# Designing a minibinder against cyclic pyranopterin monophosphate synthase

The target is bacterial cyclic pyranopterin monophosphate synthase.

Target sequence: MSDLTHLDESGRARMVDVGAKDDTLREAVARGEVRMRPETLQRLAAGDMPKGDVLATARIAGIMAAKRAPDLIPLCHPLLLTHVAVDARLDVATSTVQIEATVRTVGKTGVEMEALTAVSVAALTIYDMCKAIDREMQIGAIRLVRKSGGRSGDFVND

Starting minibinder: GIDRDSPKFIEPFKKIIDEVADDEELKKILLNAFKIYKKFVTNLKEGLILFKEILKEFKEEYERER

Backbone model:
Amino acid sequence: MSDLTHLDESGRARMVDVGAKDDTLREAVARGEVRMRPETLQRLAAGDMPKGDVLATARIAGIMAAKRAPDLIPLCHPLLLTHVAVDARLDVATSTVQIEATVRTVGKTGVEMEALTAVSVAALTIYDMCKAIDREMQIGAIRLVRKSGGRSGDFVND
Amino acid sequence: GIDRDSPKFIEPFKKIIDEVADDEELKKILLNAFKIYKKFVTNLKEGLILFKEILKEFKEEYERER
């Protein structure tokens, strides 16, 4: 009785177990903010410039940026995104515009860079649209706050 | 290059905006966004496809928030 160590228990040739990477649902959420003077925020809120126009424009710019991330981030590979949402809201207490991007894909790679890029470009768009009345705005707090899916599991960082 | 101010360039994007916008406020938002978006267009066909996708994503959230 010989034991052929390259065979399984049934005598079949051992298959090279190349684990197929299955596509999984992947989600990432990023946040950031634009800090501005209280006067600037009040003018934005009061519609000195159409309030929805600034925030809506920034949200559209963020969606564009998520879909264009491979053109902006050198090591970011193209992905088919199944969902991109960018929210921008005024926070009077902190004198900020709070930005949040949610990006989803079905695939083998996460979408953290797409979410971070969306927030970054939305913030830059707010800065650009408001800079005539506030030259001292600060973009900050750009961070990944949540991701899910993939082999490394879920992550939350508020 | 691309003449981003020509009617041949602008008109297809305006048609997409007209198809998507069901009120005047949304139309103003999308026209304003187009002024920014056109600067990034390097190929008209690809630019139109991406623009439609962006507006679809935005409108879904816009309607949810109304």

All structures and binding effects here are predicted from computer models of the interface, not measured.

## Round 1: Y37Q

Y37 sits in binder helix 2, and its contacts are unknown because the starting design has no reliable placement on the target. With Y37Q, predicted binding goes down from the starting design, which remains the best design so far. The variant cannot be placed reliably either, so contacts offer no explanation.

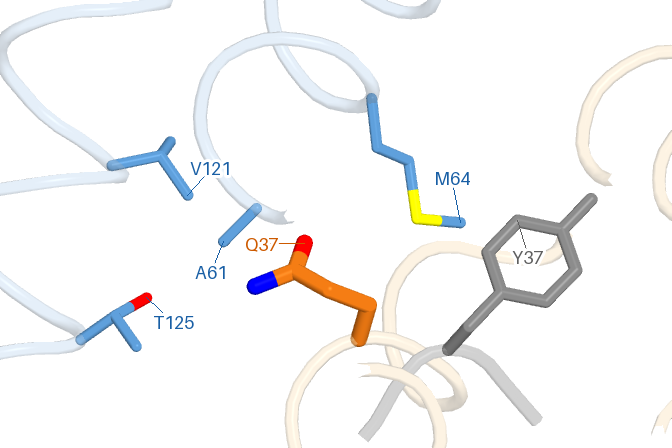
Y37Q with target A61, M64, V121 and T125; the old side chain is gray, the new one orange and target residues blue. The close-ups each come from a single predicted structure, whose polar contacts are dashed; the text goes by what most predictions agree on, which may be fewer bonds.

## Round 2: I36F

I36, also in binder helix 2, likewise has no known contacts. I'd call I36F a predicted winner for binding, and it is carried forward. The binder now settles into a definite position, with F36 against target T57, I60 and A61. The larger ring probably helps anchor it on this mostly nonpolar stretch of helix.

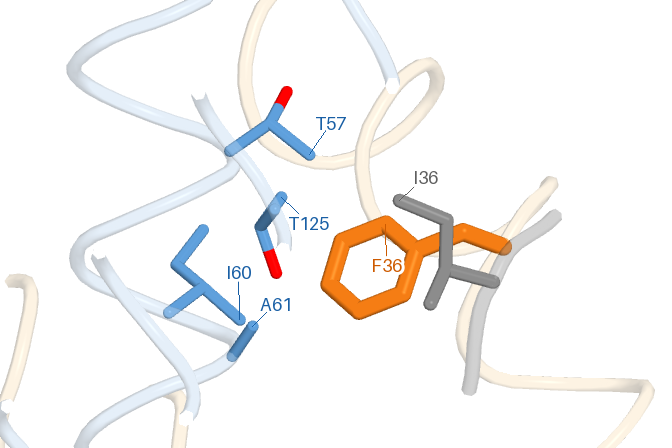
I36F with target T57, I60, A61 and T125.

## Round 3: A33K + I54P

Binder A33, in helix 2, rests on target I60, while binder I54, in helix 3, lies against target I63 and M64. This variant is predicted to bind far less avidly than the best design so far. It has no dependable placement. Lysine brings charge to a greasy patch and proline disrupts helices, so either could be responsible.

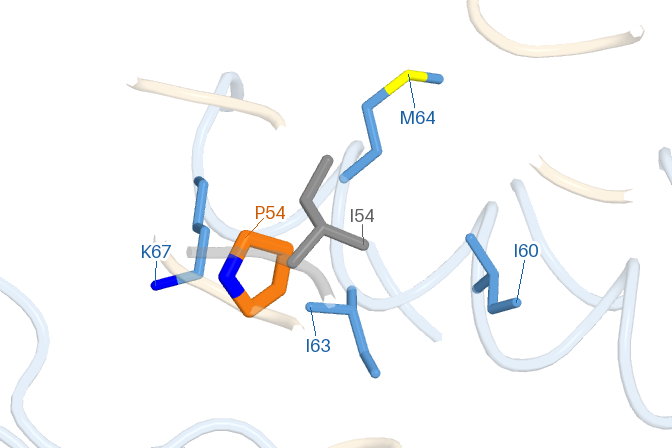
I54P laid onto the earlier design's pose, with target I60, I63, M64 and K67.

## Round 4: L30K + I54Y

L30, in binder helix 2, only grazes target I60, and binder I54 meets target I63 and M64. What this pair does to predicted binding is weaken it greatly. The model again cannot place the binder. Tyrosine may crowd the interface, or lysine may unsettle the binder's own packing.

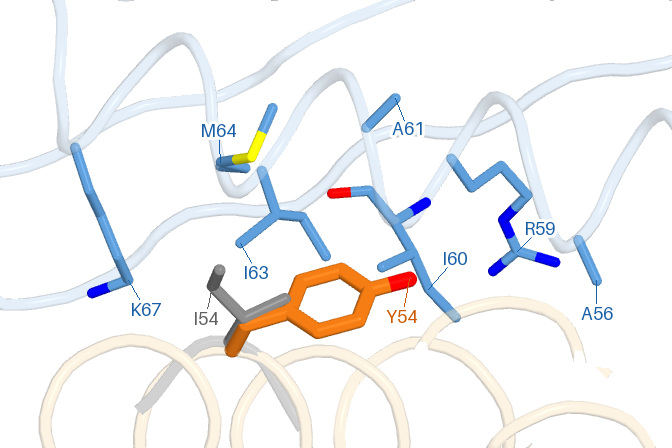
I54Y laid onto the earlier design's pose, with target residues including I60, I63, M64 and K67.

## Round 5: I54T + E57D

Binder I54 leans on target I63 and M64. One helical turn along, binder E57 touches target I63, K67, H83 and V84, forms a salt bridge with K67 and hydrogen-bonds to the V84 backbone. The variant's predicted affinity rises above that of the best design so far, and both replacements are kept.

Binder T54 retains its partners and adds target I60. Binder D57 keeps I63 and the salt bridge but lets go of H83 and V84. Target M64 gains binder L50 and loses binder F40. Smaller side chains may let helix 3 seat better, though neither replacement can be credited alone.

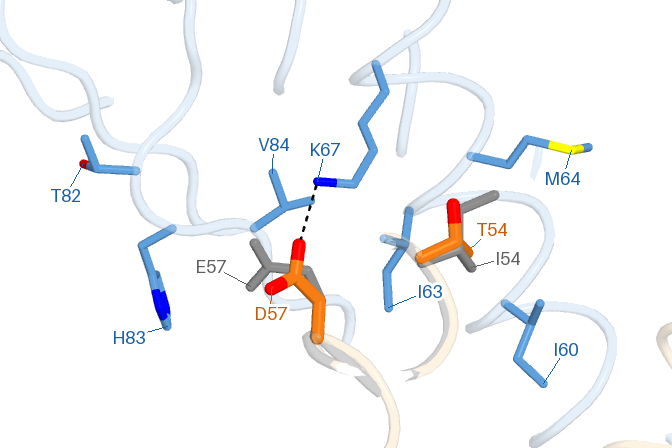
I54T + E57D with target residues including I60, I63, M64, K67 and V84.

## Round 6: S6D + E65N

S6, in a binder loop, has no lasting target contact. E65, near the end of binder helix 3, forms a salt bridge with target R59 but also lies near the like-charged target D87. With this pair, predicted binding falls far below the best design so far.

Binder D6 stays clear of the target, and N65 only brushes R59. Binder N32 and F36 gain contacts with target K51. The lost salt bridge is the likeliest cause, although S6D could contribute.

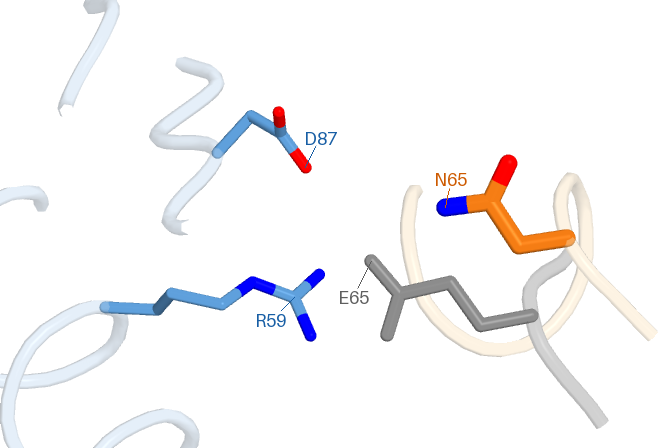
E65N with target R59 and D87.

## Round 7: D57Y

Binder D57 touches target I63 and pairs with the positive charge of target K67. I'd call D57Y a heavy loser for predicted binding.

The tyrosine spreads over target I63, K67, H83 and V84 and hydrogen-bonds to the L81 backbone. Binder E53 takes up a salt bridge with K67, while binder N32 reaches the target K51 backbone and binder L55 meets target I60. More contact does not guarantee a better fit: position 57 seems to favor a compact acid.

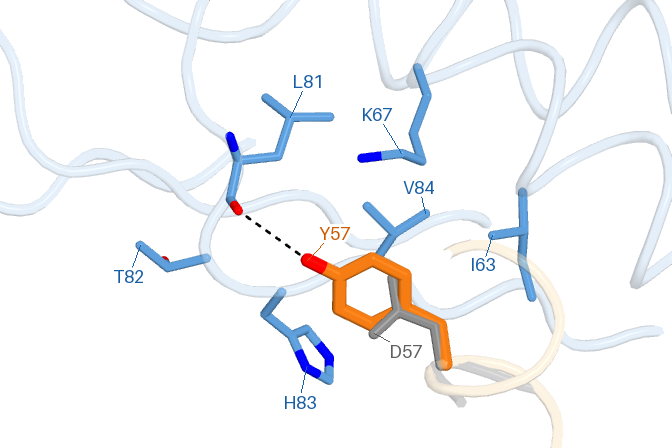
D57Y with target residues including I63, K67, L81, H83 and V84.

## Round 8: N32W

N32, in binder helix 2, hydrogen-bonds to target T57. The N32W variant is expected to bind less avidly than the best design so far. Tryptophan lies against target K51 and M129, and the backbone of binder F40 gains a hydrogen bond to target R68. These apparently fail to repay the loss of the polar link to T57.

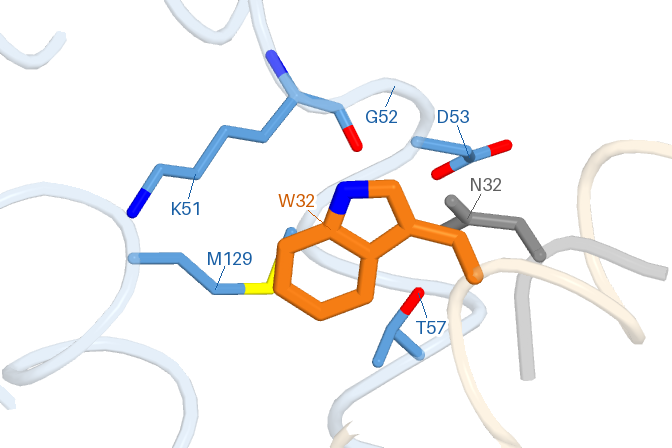
N32W with target residues including K51, T57 and M129.

## Round 9: A33L

Binder A33 presents its methyl group to target I60. What A33L does to modelled binding is weaken it sharply. No credible placement remains. Leucine is nonpolar and comfortable in a helix, so size is the likely problem, which could also apply to the lysine in round 3.

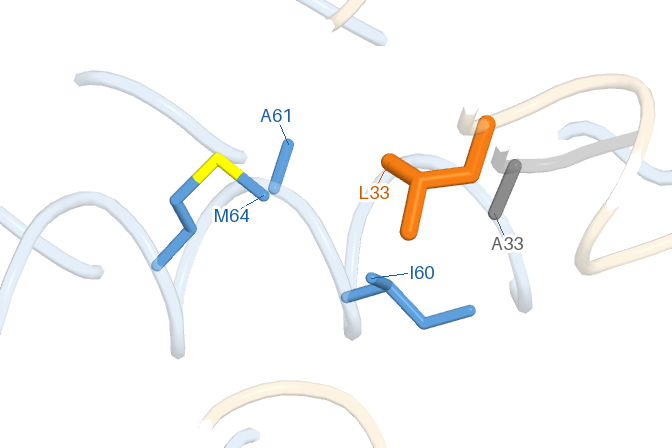
A33L with target I60, A61 and M64.

## Round 10: L30P

Binder L30 makes only glancing contact with target I60. The L30P variant's predicted affinity sinks far below that of the best design so far. The binder loses its defined position. Proline lacks the backbone NH that a helix needs, and both this replacement and the earlier lysine remove a leucine that may support the fold.

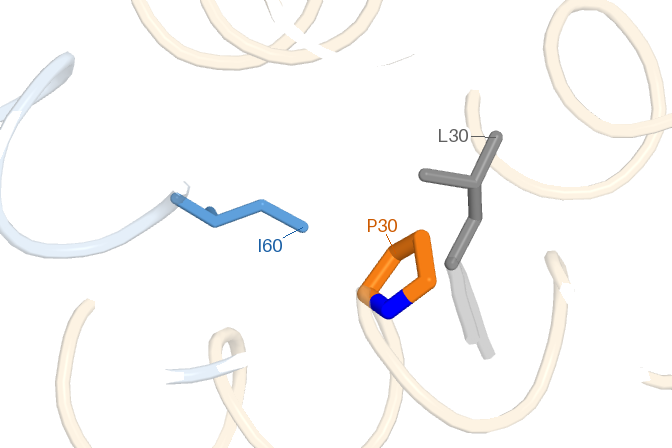
L30P with target I60.

## Round 11: L50G + F58S

In binder helix 3, L50 lies against target M64, K67 and R68, and F58 covers target A56, R59, I60 and I63. With this pair, computed binding drops steeply from the best design so far. The model finds no trustworthy arrangement. Both replacements strip away nonpolar surface, and glycine also loosens helices, but their effects cannot be separated.

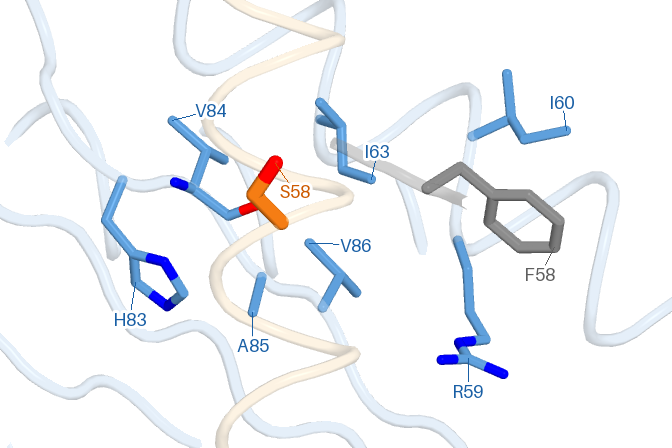
F58S laid onto the earlier design's pose, with target residues including R59, I60 and I63.

## Round 12: E65L

Binder E65 sits between an attractive charge, target R59, and a repulsive one, target D87. I'd call E65L a major loser for predicted binding. Leucine merely skims both residues. This lone replacement supports the reading of round 6: the salt bridge seems worth more than relief from the nearby like charge.

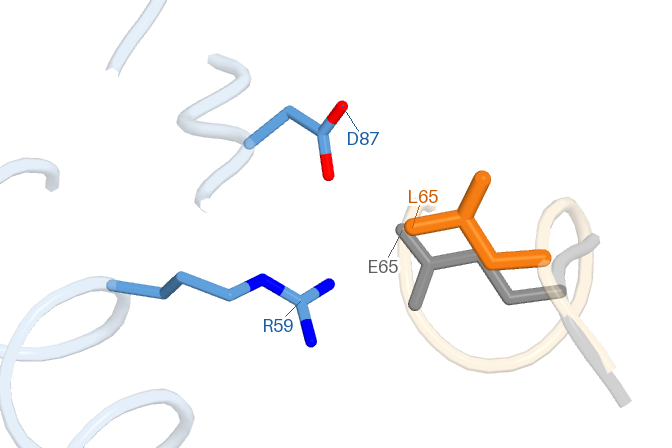
E65L with target R59 and D87.

## Round 13: A33G + E61H

Binder A33 rests on target I60, and E61, in binder helix 3, touches A85 on a target strand. This variant is predicted to bind much less avidly than the best design so far.

Binder G33 hardly reaches target T57 and I60, while H61 contacts target A85 and D87. Binder F36 gains a contact with target A61, but binder N32 loses its hydrogen bond to T57. Glycine may leave a gap and loosen helix 2, though histidine could share the blame.

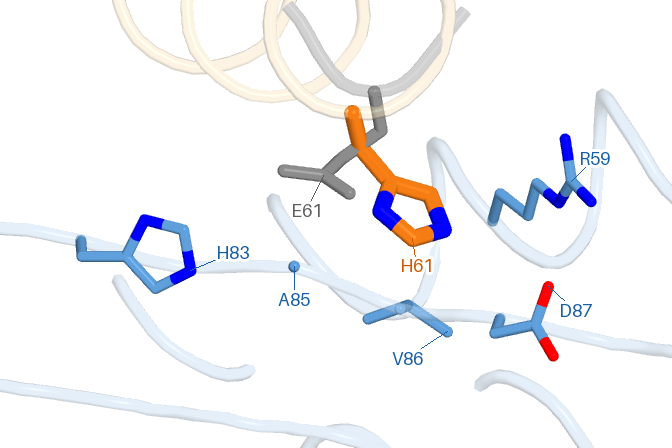
E61H with target residues including R59, A85 and D87.

## Round 14: I29V + F58P

I29, in binder helix 2, contacts target A56, and binder F58 spans target A56, R59, I60 and I63. What the pair does to predicted binding is weaken it severely. The complex has no convincing arrangement. Swapping a well-packed ring for a helix-breaking proline is the stronger suspect, but the valine is not tested alone.

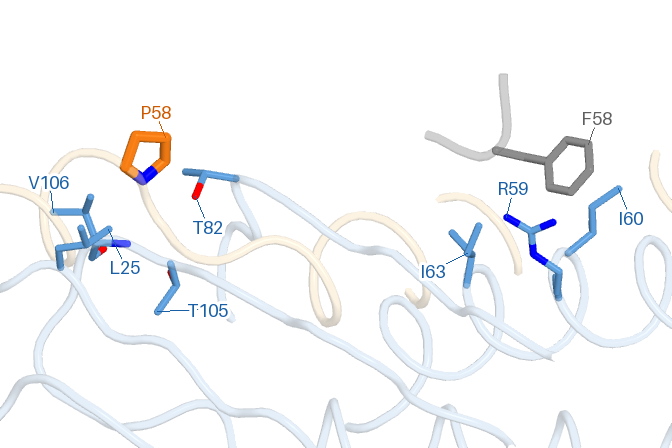
F58P laid onto the earlier design's pose, with target residues including R59, I60 and I63.

## Round 15: T54M

Binder T54 nestles against target I60, I63 and M64. The T54M variant's modelled affinity sinks far beneath that of the best design so far.

Methionine keeps I63 and M64 but loses I60. Binder F36 gains target A61, and both it and binder F40 gain M64, while binder L50 leaves M64 and F58 leaves I63. The longer side chain probably displaces helix 3, consistent with the idea that this spot favors something compact.

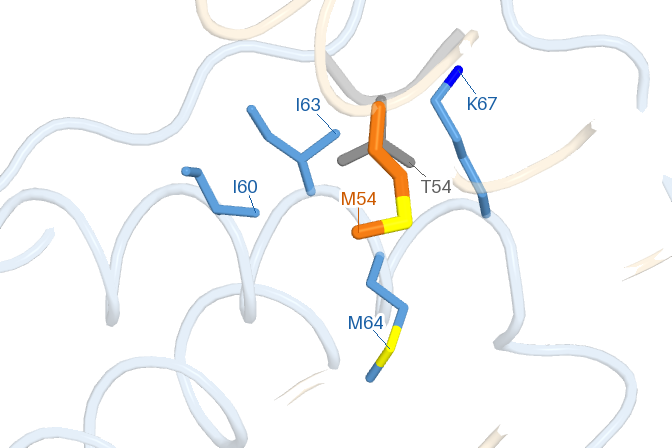
T54M with target I60, I63, M64 and K67.

## Round 16: Y37F + E53R

Binder Y37 lies on target M64, and E53, in binder helix 3, lies along target K67. With this pair, predicted binding goes down from the best design so far.

Both new residues keep those partners, and hydrogen bonds appear from binder N32 to the target K51 backbone and from the binder F40 backbone to target R68. Arginine beside K67 may be repelled, but the missing tyrosine hydroxyl could also matter.

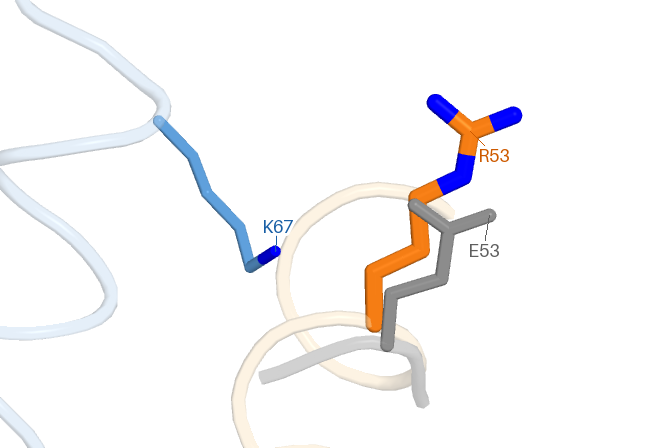
E53R with target K67.

## Round 17: F58Y + E61S

Binder F58 covers target A56, R59, I60 and I63, and binder E61 touches target A85. I'd call this pair a predicted winner for binding, and both replacements join the best design so far.

Binder Y58 keeps R59, I60 and I63 but not A56. S61 only grazes R59 and A85, and binder D57 now reaches target V84. Tyrosine preserves the ring, while serine may ease crowding or remove a negative charge near target D87. Which matters more is unresolved.

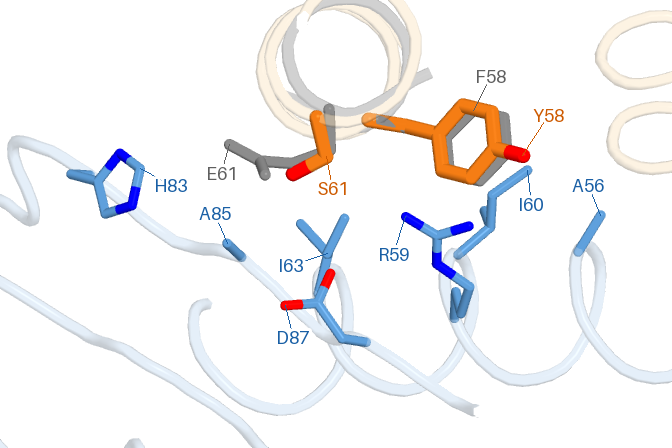
F58Y + E61S with target residues including R59, I60, I63, A85 and D87.

## Round 18: E53P

Binder E53 runs alongside target K67. The E53P variant is expected to bind far less avidly than the best design so far. It cannot be placed with confidence. Proline probably distorts helix 3 amid its contact residues, and, like the earlier arginine, it removes an acid from beside K67.

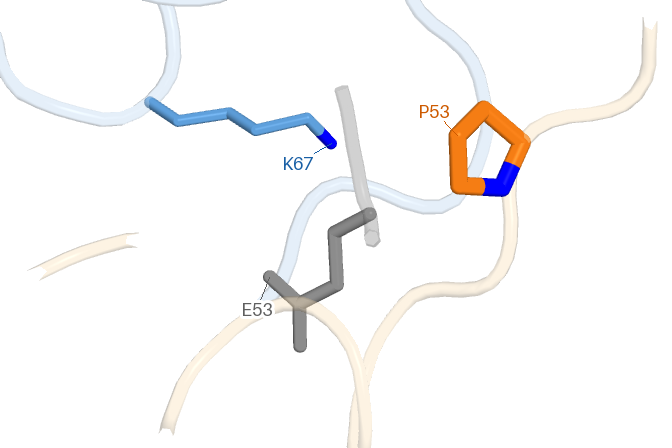
E53P laid onto the earlier design's pose, with target K67.

## Round 19: E63D

E63, in binder helix 3, makes no persistent contact with the target. What E63D does to predicted binding is strengthen it, so it is kept. Binder D63 also stays clear of the target, and the contacts do not explain the gain.

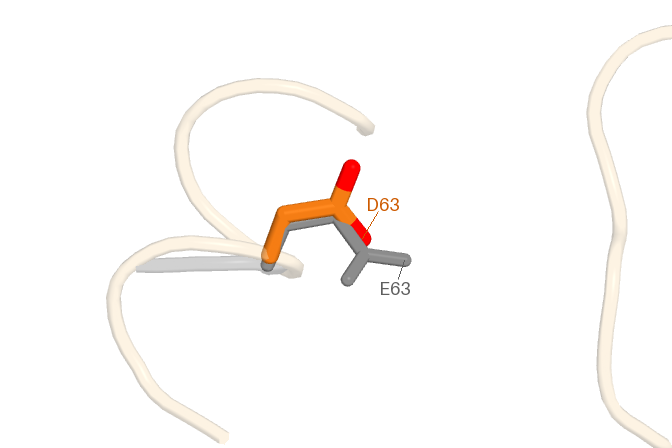
E63D, with no target residue close enough to be drawn.

## The final design

The best design overall carries I36F + I54T + E57D + F58Y + E61S + E63D. It is predicted to bind far better than the starting design, with a confidently modelled interface.

Final sequence: GIDRDSPKFIEPFKKIIDEVADDEELKKILLNAFKFYKKFVTNLKEGLILFKETLKDYKESYDRER

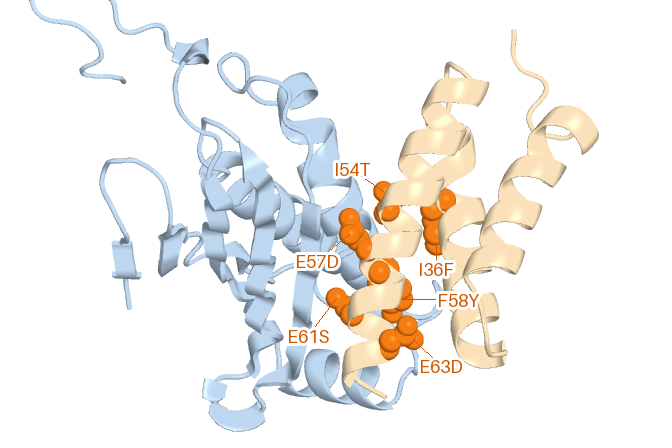
The final complex, with the target pale blue, the binder pale orange and side chains that differ from the start as orange spheres.

## What this target wants from a binder

The predictions favor two binder helices covering the target helix from A56 to R68, whose I60, I63 and M64 form a nonpolar center. In binder helix 2, they favor phenylalanine at 36 against target T57, asparagine at 32 to hydrogen-bond with T57, and a small alanine at 33 against I60. Binder I29 and Y37 meet target A56 and M64, though their individual contributions are less certain.

In helix 3, the favored arrangement has binder L50 over target M64, K67 and R68, a compact threonine at 54 against I63 and M64, and an aromatic ring at 58 over R59, I60 and I63. Acids answer the target's flanking positive charges: binder D57 pairs with K67, binder E53 lies beside that lysine, and binder E65 pairs with R59. The support for binder L50, Y58 and S61 comes only from paired replacements.

The predictions disfavor proline within these helices, extra bulk at binder positions 32, 33, 54 and 57, and loss of the acids at 53, 57 and 65. Above all, they favor close fit and matched charges over simply touching more of the target.